# An antibody Fv against glucosamine 6-phosphate N-acetyltransferase

The target is glucosamine 6-phosphate N-acetyltransferase from Rhodosorus marinus, an enzyme of the pathway that makes UDP-N-acetylglucosamine.

Target sequence: MEAFKVRYMESEDYDRGLFEVLQQLTTSPKVERQVFEKLLEEVKSDGYYHWMVVEVDGLVVGCGSLVVERKLIHSCGLVGHVEDVVVDESVRGKGAGKALIKKLSEKAKEVGCYKAILDCQDDRVPFYEKCDYNRRGAQMALYF

The site combines helical residues, including E12, D15, R16, E20, V21 and R33, with the strand residues V56, L59, V60 and V61. Loops contribute G17, K30, D57, G58 and D88.

Starting Fv: VH: EVQLQESGPSLVKPSQTLSLTCSVTGDAERVVGISWIRKFPGNKLEYMGYIYLGRPIGYHPSLKSRISITRDTSKNQYYLQLNSVTTEDTATYYCASGIGDVWGAGTTVTVSS VL: DIVLTQSPATLSVTPGDSVSLSCRASQSVSTSLHWYQQKSHESPRLLIKYASKSMSGIPSRFSGSGSGTDFTLSINSVETEDFGMYFCQQFSIELSTFGGGTKLEIK

Predicted complex (target, then binder):
């Protein structure tokens, strides 16, 4: 029986700990409510981003994003990019992260992506392998 | 299913520290946050503070200098400590989980000489 | 600080009357406003979550409405078990507040 509910992000998540969880991923100062709500509405209307949260006890304990990329290759195919995945330390190892990745991956398939991809540090590879992802090479980054 | 129960002294002398325990039973692993709330004589509720994912947050501004909310995950217990109490701290004290989906039965604390 | 002002402070009614209880916030809380009932010698009971979402097991005569700063709890055809205190709560993990309450009493 799942203790975790994975669902689309809602404007009320502003009050349910969304930014407190995001701060575990990187520096994420809490924006003004109106700024968050406007951005969330734009994301919902453009269809490229699928922002999801993990909810327990009415509160946000994790979140993640799926970005859908259009390509010319593979007969103008779609690729899903899983980004910005964070689950609070207190609920790690209890299936919350796997449930989140499963939901994002299922959404990628549902919208017609021929694959879903992500990047992770080496110590996270076993986790994503349990989510049916396979190691496929190295990430390269150029910071400005 | 989650149950909450407050425990602690029913009488505390002024200037002492009030210490209360909220014990969580049932499906305690589903509890990610606990609020402490008190009800004064006269039926006024005051939100005292919140501990969220092990981090105390949301302390009432008038209490910040003398309140501490902590937890012991191994015992499924949450603690309220209120320093330097006065007779104005006489109230019924509750713990609640989530937004307020589950409440303890409450424990009445009298601060008196 | 978000201040919640409940009115009226006391509402005296006869069973069968329909009533509305007001909660006004000092600044917008969007829909993060919740309603509780508290009867004598009982813990508060969450009735309405997020302005208008009834909790499981709450009689259908209770309903909530509003967004932003103005919120209403409605009780259609008050029953004798409904008498007691009613509180609104603004909840955010950074700060939460209760209104001063409305006492619903028999006339």
């Amino acid at each position: 029986m799942e203790a975790f509910k994975v669902r689309y992000m809602e404007s009320e998540d502003y009050d349910r700990g969304l930014f407190e969880v995001l701060q575990q991923l990187t520096t994420s100062p809490k924006v003004e409510r109106q700024v968050f709500e406007k951005l969330l509405e734009e994301v919902k209307s453009d269809g490229y981003y699928h922002w999801m949260v993990v909810e327990v006890d009415g509160l946000v304990v994790g979140c993640g994003s799926l970005v859908v990329e259009r390509k010319l290759i593979h007969s103008c195919g779609l690729v899903g990019h899983v980004e910005d995945v964070v689950v609070d330390e207190s609920v790690r190892g209890k299936g919350a992260g796997k449930a989140l990745i499963k939901k994002l991956s299922e959404k990628a398939k549902e919208v017609g992506c021929y694959k879903a991809i992500l990047d992770c540090q080496d110590d996270r590879v076993p986790f994503y392998e349990k989510c049916d992802y396979n190691r496929r090479g190295a990430q390269m980054a150029l910071y400005f | 299913e989650v149950q909450l129960q407050e425990s602690g002294p029913s009488l505390v002398k002024p200037s002492q520290t009030l210490s209360l325990t909220c014990s969580v039973t049932g499906d305690a692993e589903r509890v990610v946050g606990i609020s402490w709330i008190r009800k004064f004589p006269g039926n006024k509720l005051e939100y005292m503070g919140y501990i969220y994912l092990g981090r105390p947050i949301g302390y009432h501004p008038s209490l910040k200098s003398r309140i501490s909310i902590t937890r012991d995950t191994s015992k499924n217990q949450y603690y309220l400590q209120l320093n330097s109490v006065t007779t104005e701290d006489t109230a019924t004290y509750y713990c609640a989980s989530g937004i307020g989906d589950v409440w303890g039965a409450g424990t009445t604390v009298t601060v008196s000489s | 600080d978000i201040v919640l002002t409940q009115s009226p402070a006391t509402l005296s009614v006869t069973p069968g009357d329909s009533v509305s209880l007001s909660c006004r916030a000092s600044q917008s809380v969007s829909t993060s406003l919740h309603w509780y009932q508290q009867k004598s010698h009982e813990s508060p009971r969450l009735l309405i979550k997020y302005a208008s979402k009834s909790m499981s097991g709450i009689p259908s005569r209770f309903s909530g409405s509003g967004s932003g700063t103005d919120f209403t709890l409605s009780i259609n055809s008050v029953e004798t078990e409904d008498f007691g205190m009613y509180f609104c709560q603004q909840f955010s993990i950074e700060l939460s507040t209760f209104g001063g309450g409305t006492k619903l009493e028999i006339k």

Binder residues carry the prefix H: (heavy chain) or L: (light chain), and unprefixed residues belong to the target. Numbering is sequential along each chain and follows no antibody scheme. Each mutant is built on and compared with the template, the best design so far. All structures and binding effects here are predictions, not experimental measurements.

## The strand surface and the D15 edge

The first mutant is H:V32S + L:F91Y. In the starting design, H:V32 of CDR-H1 rests against V56, L59 and V61, and L:F91 of CDR-L3 against L59. The modelled interface deteriorates sharply, and no reliable binding pose emerges. Both edits bring a hydroxyl to a hydrophobic patch, where burying it is probably costly, but their effects cannot be separated.

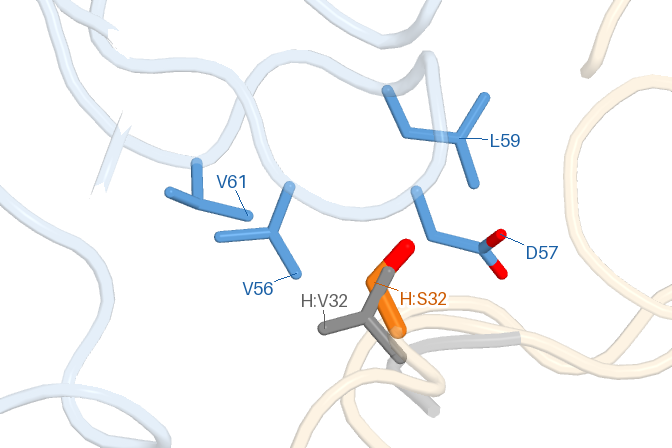
H:V32S beside V56, L59 and V61, with the old side chain gray, the new one orange and target residues blue. Here and below, any dashes link polar atoms that lie close in one sampled model; some don't hold up in repeat predictions, and the text doesn't count them.

L:F91Y + L:S92Y changes adjacent CDR-L3 residues that touch L59 and D15, respectively. Here too the modelled interface deteriorates greatly, leaving the pose uncertain. A tyrosine may be too bulky for the space beside D15, or the added hydroxyl at L:91 may be unwelcome near L59.

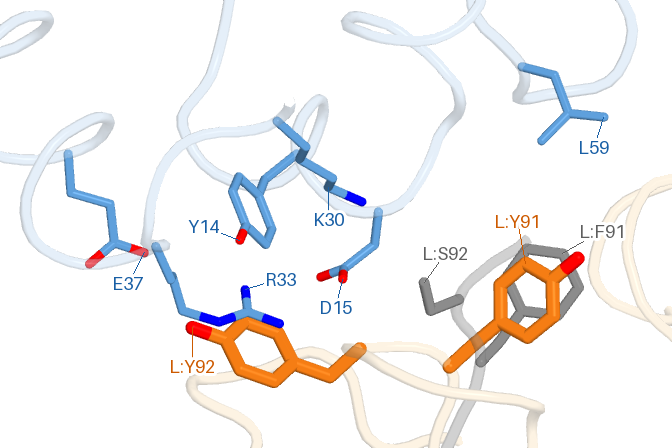
L:F91Y + L:S92Y, overlaid on the earlier pose, near D15, R33 and L59.

In H:R30L + L:S92I, leucine replaces a CDR-H1 arginine lying against A3, and isoleucine replaces the serine beside D15. The result is a deterioration of the modelled interface, again without a dependable pose. A branched hydrocarbon is plausibly a poor neighbour for the D15 carboxylate, although losing the arginine could also matter.

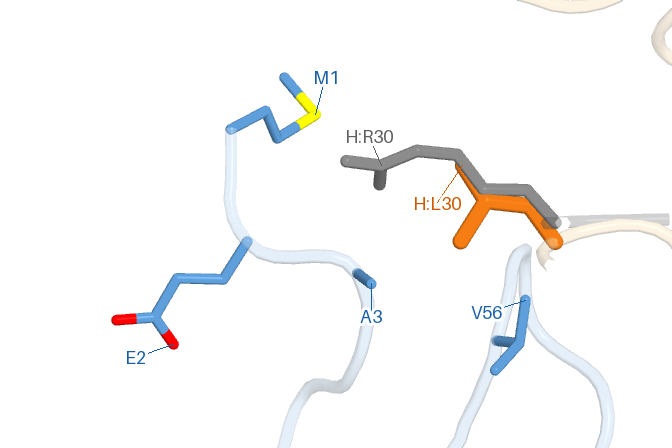
H:R30L with M1, E2, A3 and V56.

## Light-chain loops near D15 and R33

L:V29E places an acid in CDR-L1, where the valine only grazes R33. The modelled interface improves, and this mutant becomes the template. L:E29 forms a salt bridge with R33, while H:I57 gains contact with E20. The longer, negatively charged side chain probably helps by reaching and complementing the arginine.

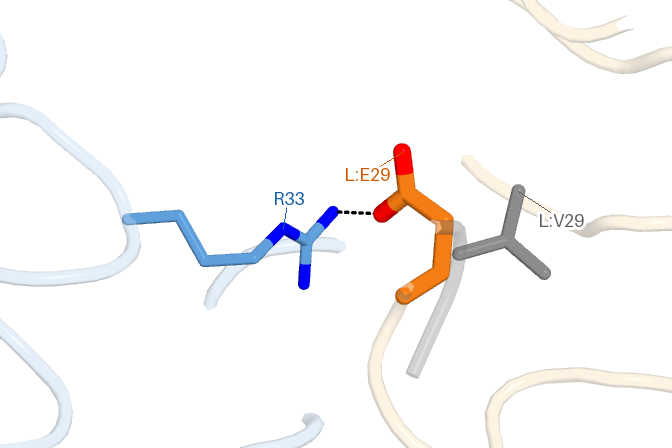
L:V29E and the target's R33.

L:S92K alters only the serine that sits against D15. A large deterioration of the modelled interface follows. The lysine still touches D15 but forms no salt bridge, and its charge lies close to that of R33. Contacts from H:I57 to E20 and from L:I93 to R16 disappear. Repulsion may contribute, but since tyrosine and isoleucine also appear in poorer mutants, limited room is the simplest shared explanation.

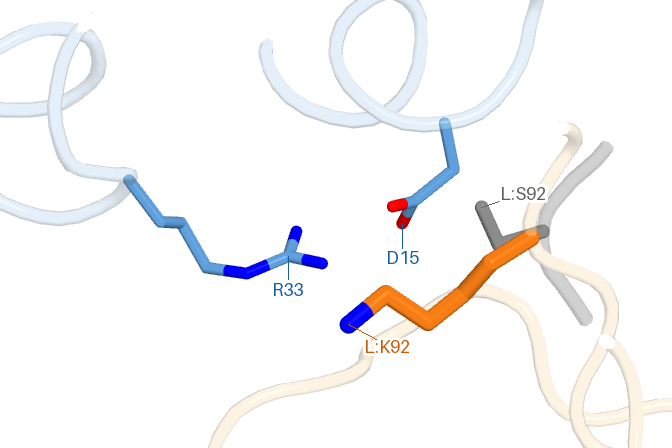
L:S92K with D15 and R33.

H:V31T + L:S32H edits the first CDR of each chain. H:V31 skims D57, whereas L:S32 lies against D15 and hydrogen-bonds to it. The modelled interface deteriorates severely, and the Fv cannot be placed with confidence. Threonine preserves the shape of valine, so suspicion falls on the histidine ring displacing a compact hydrogen-bond donor, though neither edit is tested alone.

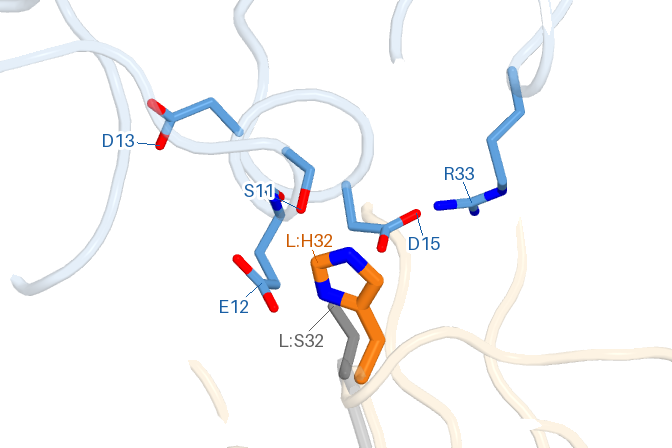
L:S32H, overlaid on the earlier pose, near E12, D15 and R33.

## CDR-H2 and the light-chain rim

The next mutant is H:Y52F + L:E94S. In CDR-H2, H:Y52 contacts G17, E20 and L59 and hydrogen-bonds to the backbone of G17 and V60. In CDR-L3, L:E94 forms a salt bridge with K30 but also lies near the like-charged E20. With this pair the modelled interface improves, and both edits enter the template.

H:F52 gives up the hydrogen bonds, keeps the other contacts and adds V21, while L:S94 only brushes E20 and K30. The K30 salt bridge is lost, as is one between H:R55 and D88. Better nonpolar packing, relief of repulsion from E20, or both may outweigh these losses.

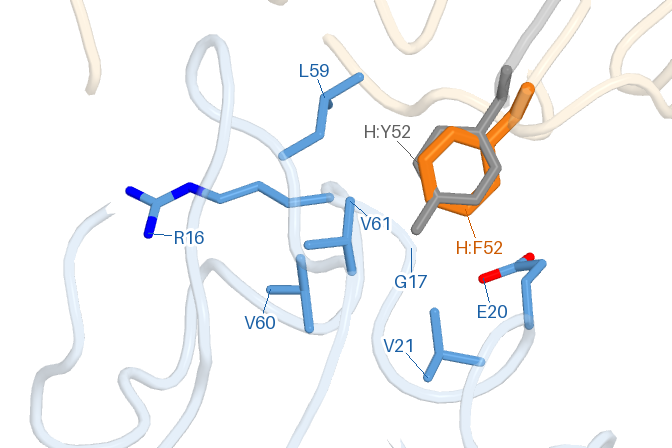
H:Y52F among G17, E20, V21, L59 and V60.

H:L53H replaces the neighbouring leucine, which leans on D88. The modelled interface deteriorates steeply and yields no trustworthy pose. Histidine might seem a good partner for aspartate, but this position also touches V61 in the starting design, and a rigid, polar ring may fit that partly hydrophobic setting badly.

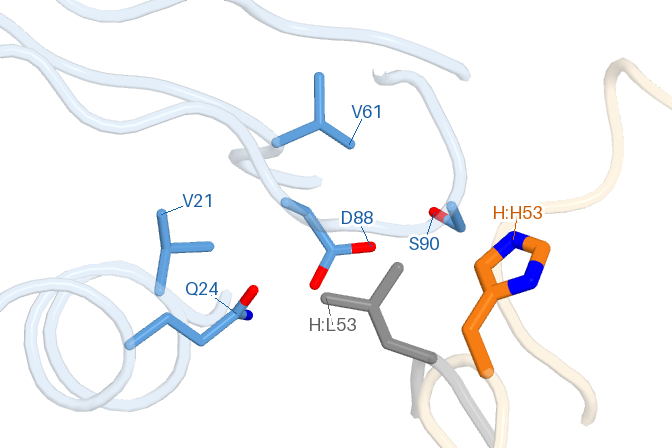
H:L53H near V21, Q24, V61 and D88.

H:Y50G + L:E29V removes a CDR-H2 ring that touches L59 and reverts the glutamate paired with R33. Overall, the modelled interface is about unchanged, so the template is kept. H:G50 has no stable contact, and L:V29 hardly reaches R33. Elsewhere, H:L53 meets V61, H:I57 meets E20, and L:S30 trades a hydrogen bond to D15 for one to E37. These shifts may offset the losses, suggesting that neither original side chain is indispensable here.

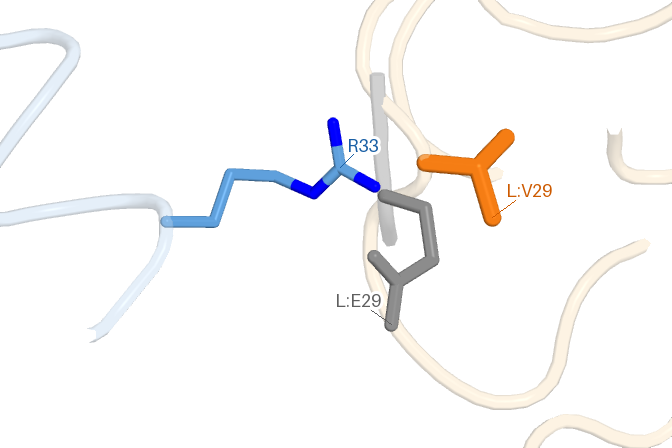
L:E29V and the target's R33.

## CDR-H3 and the D57–G58 loop

H:I99V shortens a CDR-H3 residue that rests on G58. The modelled interface neither improves nor deteriorates appreciably, and the edit is not retained. Valine keeps the G58 contact, and the H:R55 salt bridge to D88 returns without a net benefit. The extra carbon of isoleucine seems to add little.

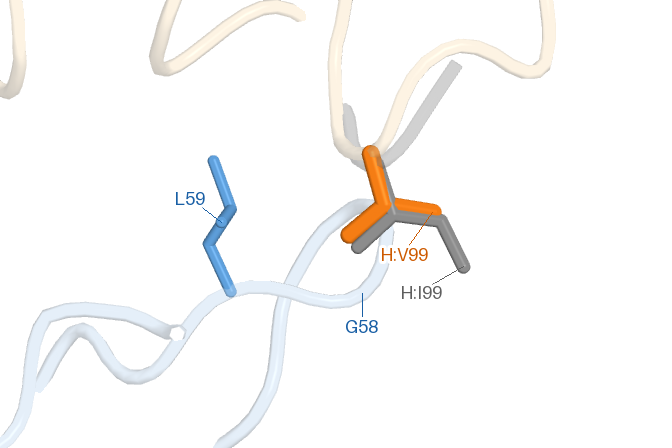
H:I99V with G58 and L59.

H:R55K + H:G100H combines edits in CDR-H2 and CDR-H3. In the template, H:R55 makes only marginal contact with E20, and H:G100 has no persistent target partner. The modelled interface improves, and both edits are carried forward. Neither new residue touches the target consistently, so the contacts do not explain the gain. An effect on loop conformation is possible.

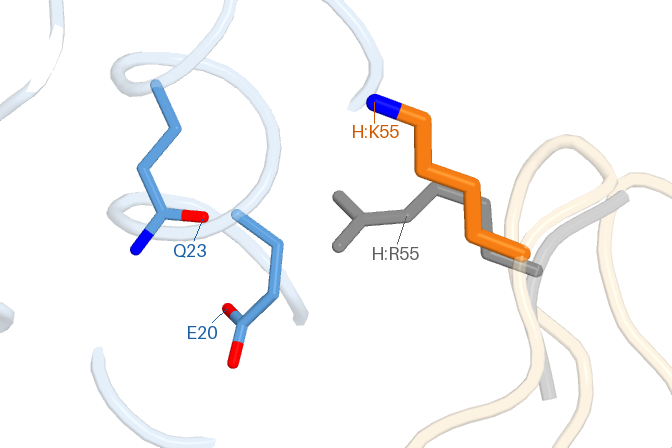
H:R55K near E20 and Q23.

H:S97I + H:I99L changes the residues flanking H:G98, with the serine just reaching D57 and the isoleucine lying on G58. This time the modelled interface deteriorates markedly. The new side chains make much the same contacts, but the backbone hydrogen bond from H:G98 to D57 is lost, and L:S32 leaves D15. New contacts, including a hydrogen bond from L:S92 to D15, do not compensate. Added bulk at H:97 or altered branching at H:99 may shift the loop and the pose with it.

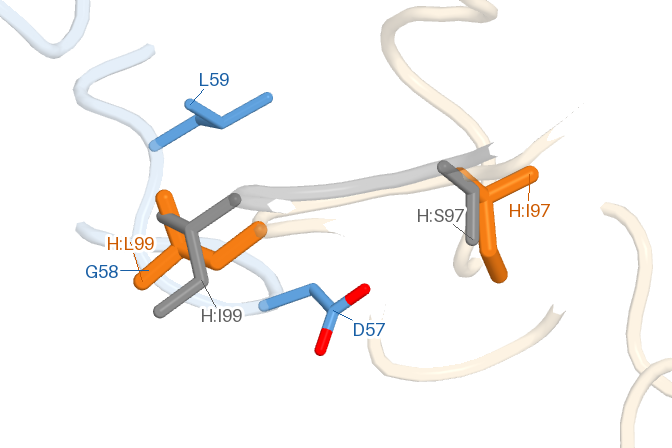
H:S97I + H:I99L beside D57, G58 and L59.

## The surface from E12 to V21

L:Y50D + L:S94T replaces a CDR-L2 tyrosine that contacts E12 and R16 and hydrogen-bonds to the latter, along with the serine at the fringe of E20 and K30. The modelled interface holds roughly steady, and the template stands. L:D50 forms a salt bridge with R16 but sits near the negative charge of E12, so attraction and repulsion may cancel. L:T94 remains peripheral.

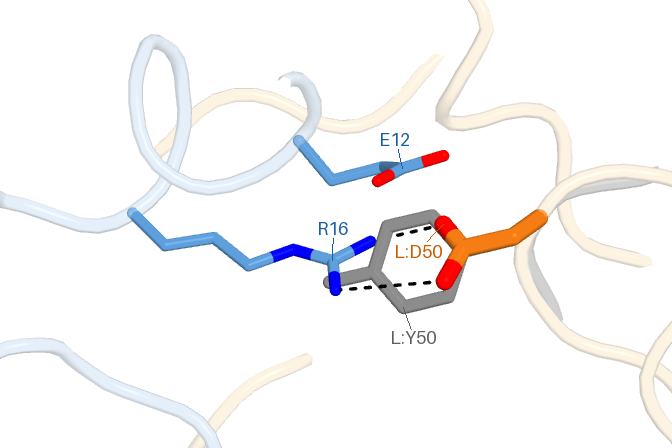
L:Y50D with E12 and R16.

In H:R30G + H:F52L, the arginine now barely reaches V56 and D57, while the phenylalanine spans G17, E20, V21 and L59. The modelled interface deteriorates substantially. H:G30 stays marginal, and H:L52 retains only L59. L:I93 also loses E20, and L:E29 loses a backbone hydrogen bond to R33. Leucine probably cannot cover the surface that the flat ring does, though a more flexible CDR-H1 may share the blame.

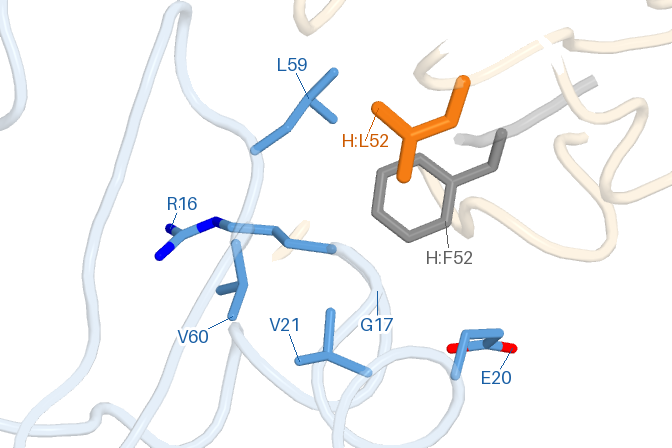
H:F52L among G17, E20, V21 and L59.

H:F52I + L:Y50F exchanges the same ring for isoleucine and removes the hydroxyl from the tyrosine hydrogen-bonded to R16. Relative to the template, the modelled interface deteriorates. H:I52 likewise reaches only L59, while L:F50 stays against E12 and R16 without the hydrogen bond. Neither edit is isolated, but the repeated loss of G17, E20 and V21 contacts suggests that H:52 needs an aromatic ring.

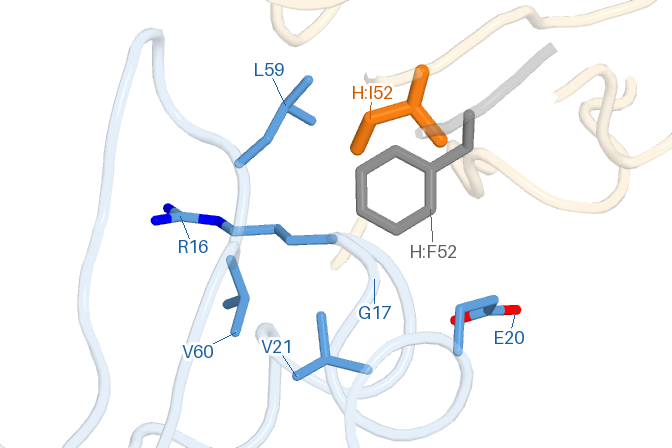
H:F52I among G17, E20, V21 and L59.

L:I93H alters a CDR-L3 residue that lies across R16, G17 and E20 and shares a backbone-to-backbone hydrogen bond with D15. The modelled interface deteriorates heavily. The histidine only grazes D15, E20 and K30, and the hydrogen bond is gone. The heavy chain also loses contacts with V21, G58 and L59. Isoleucine therefore appears to seat the loop in a way that supports both chains.

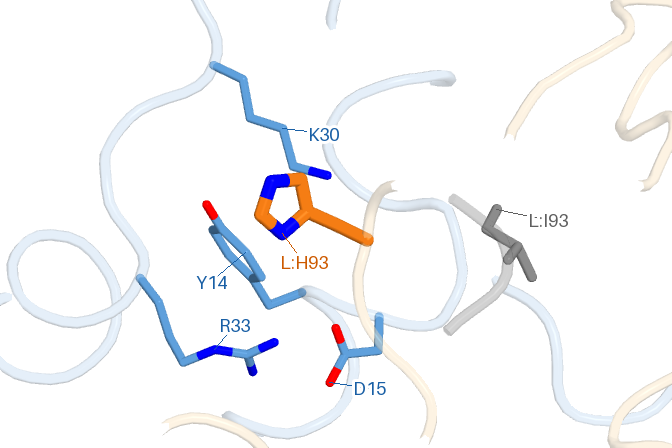
L:I93H, with the earlier binder overlaid on the new pose, near Y14, D15, K30 and R33.

## What the target wants from a binder

The best design carries H:Y52F + H:R55K + H:G100H + L:V29E + L:E94S. Its modelled interface is greatly improved over the start and is predicted with confidence.

Final Fv: VH: EVQLQESGPSLVKPSQTLSLTCSVTGDAERVVGISWIRKFPGNKLEYMGYIFLGKPIGYHPSLKSRISITRDTSKNQYYLQLNSVTTEDTATYYCASGIHDVWGAGTTVTVSS VL: DIVLTQSPATLSVTPGDSVSLSCRASQSESTSLHWYQQKSHESPRLLIKYASKSMSGIPSRFSGSGSGTDFTLSINSVETEDFGMYFCQQFSISLSTFGGGTKLEIK

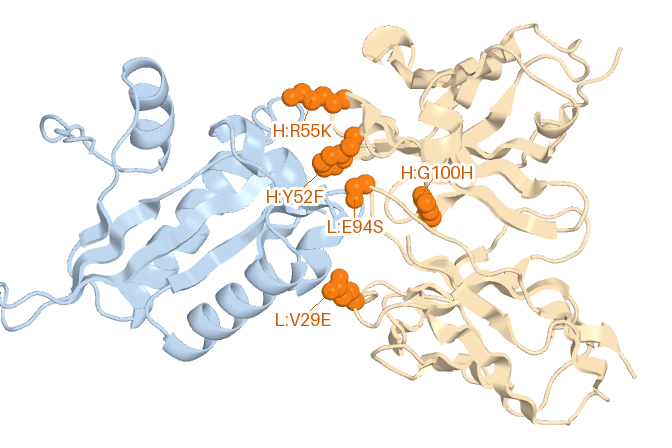
The final complex, with the target pale blue, the binder pale orange and side chains that differ from the start as orange spheres.

The predictions favor a nonpolar centre: valine at H:32 against V56, L59 and V61, phenylalanine at H:52 across G17, E20, V21 and L59, leucine at H:53, and isoleucine at L:93. Around D15 they favor small polar serines at L:32 and L:92. Backbone hydrogen bonds from L:I93 to D15 and from H:G98 to D57 appear to hold the loops in place, with isoleucine or valine at H:99 covering G58. The evidence for H:32, H:52 and L:32 comes only from paired edits.

The charged rim is more forgiving. Glutamate at L:29 is favored near R33, although its final contact is a backbone hydrogen bond and its benefit may depend on context. A small neutral residue suffices at L:94, and the salt bridges to K30 and D88 seem dispensable. The predictions argue against histidine at H:53 or L:93, bulk or positive charge at L:92, aliphatic replacements for H:F52, and added hydroxyls facing the L59 patch.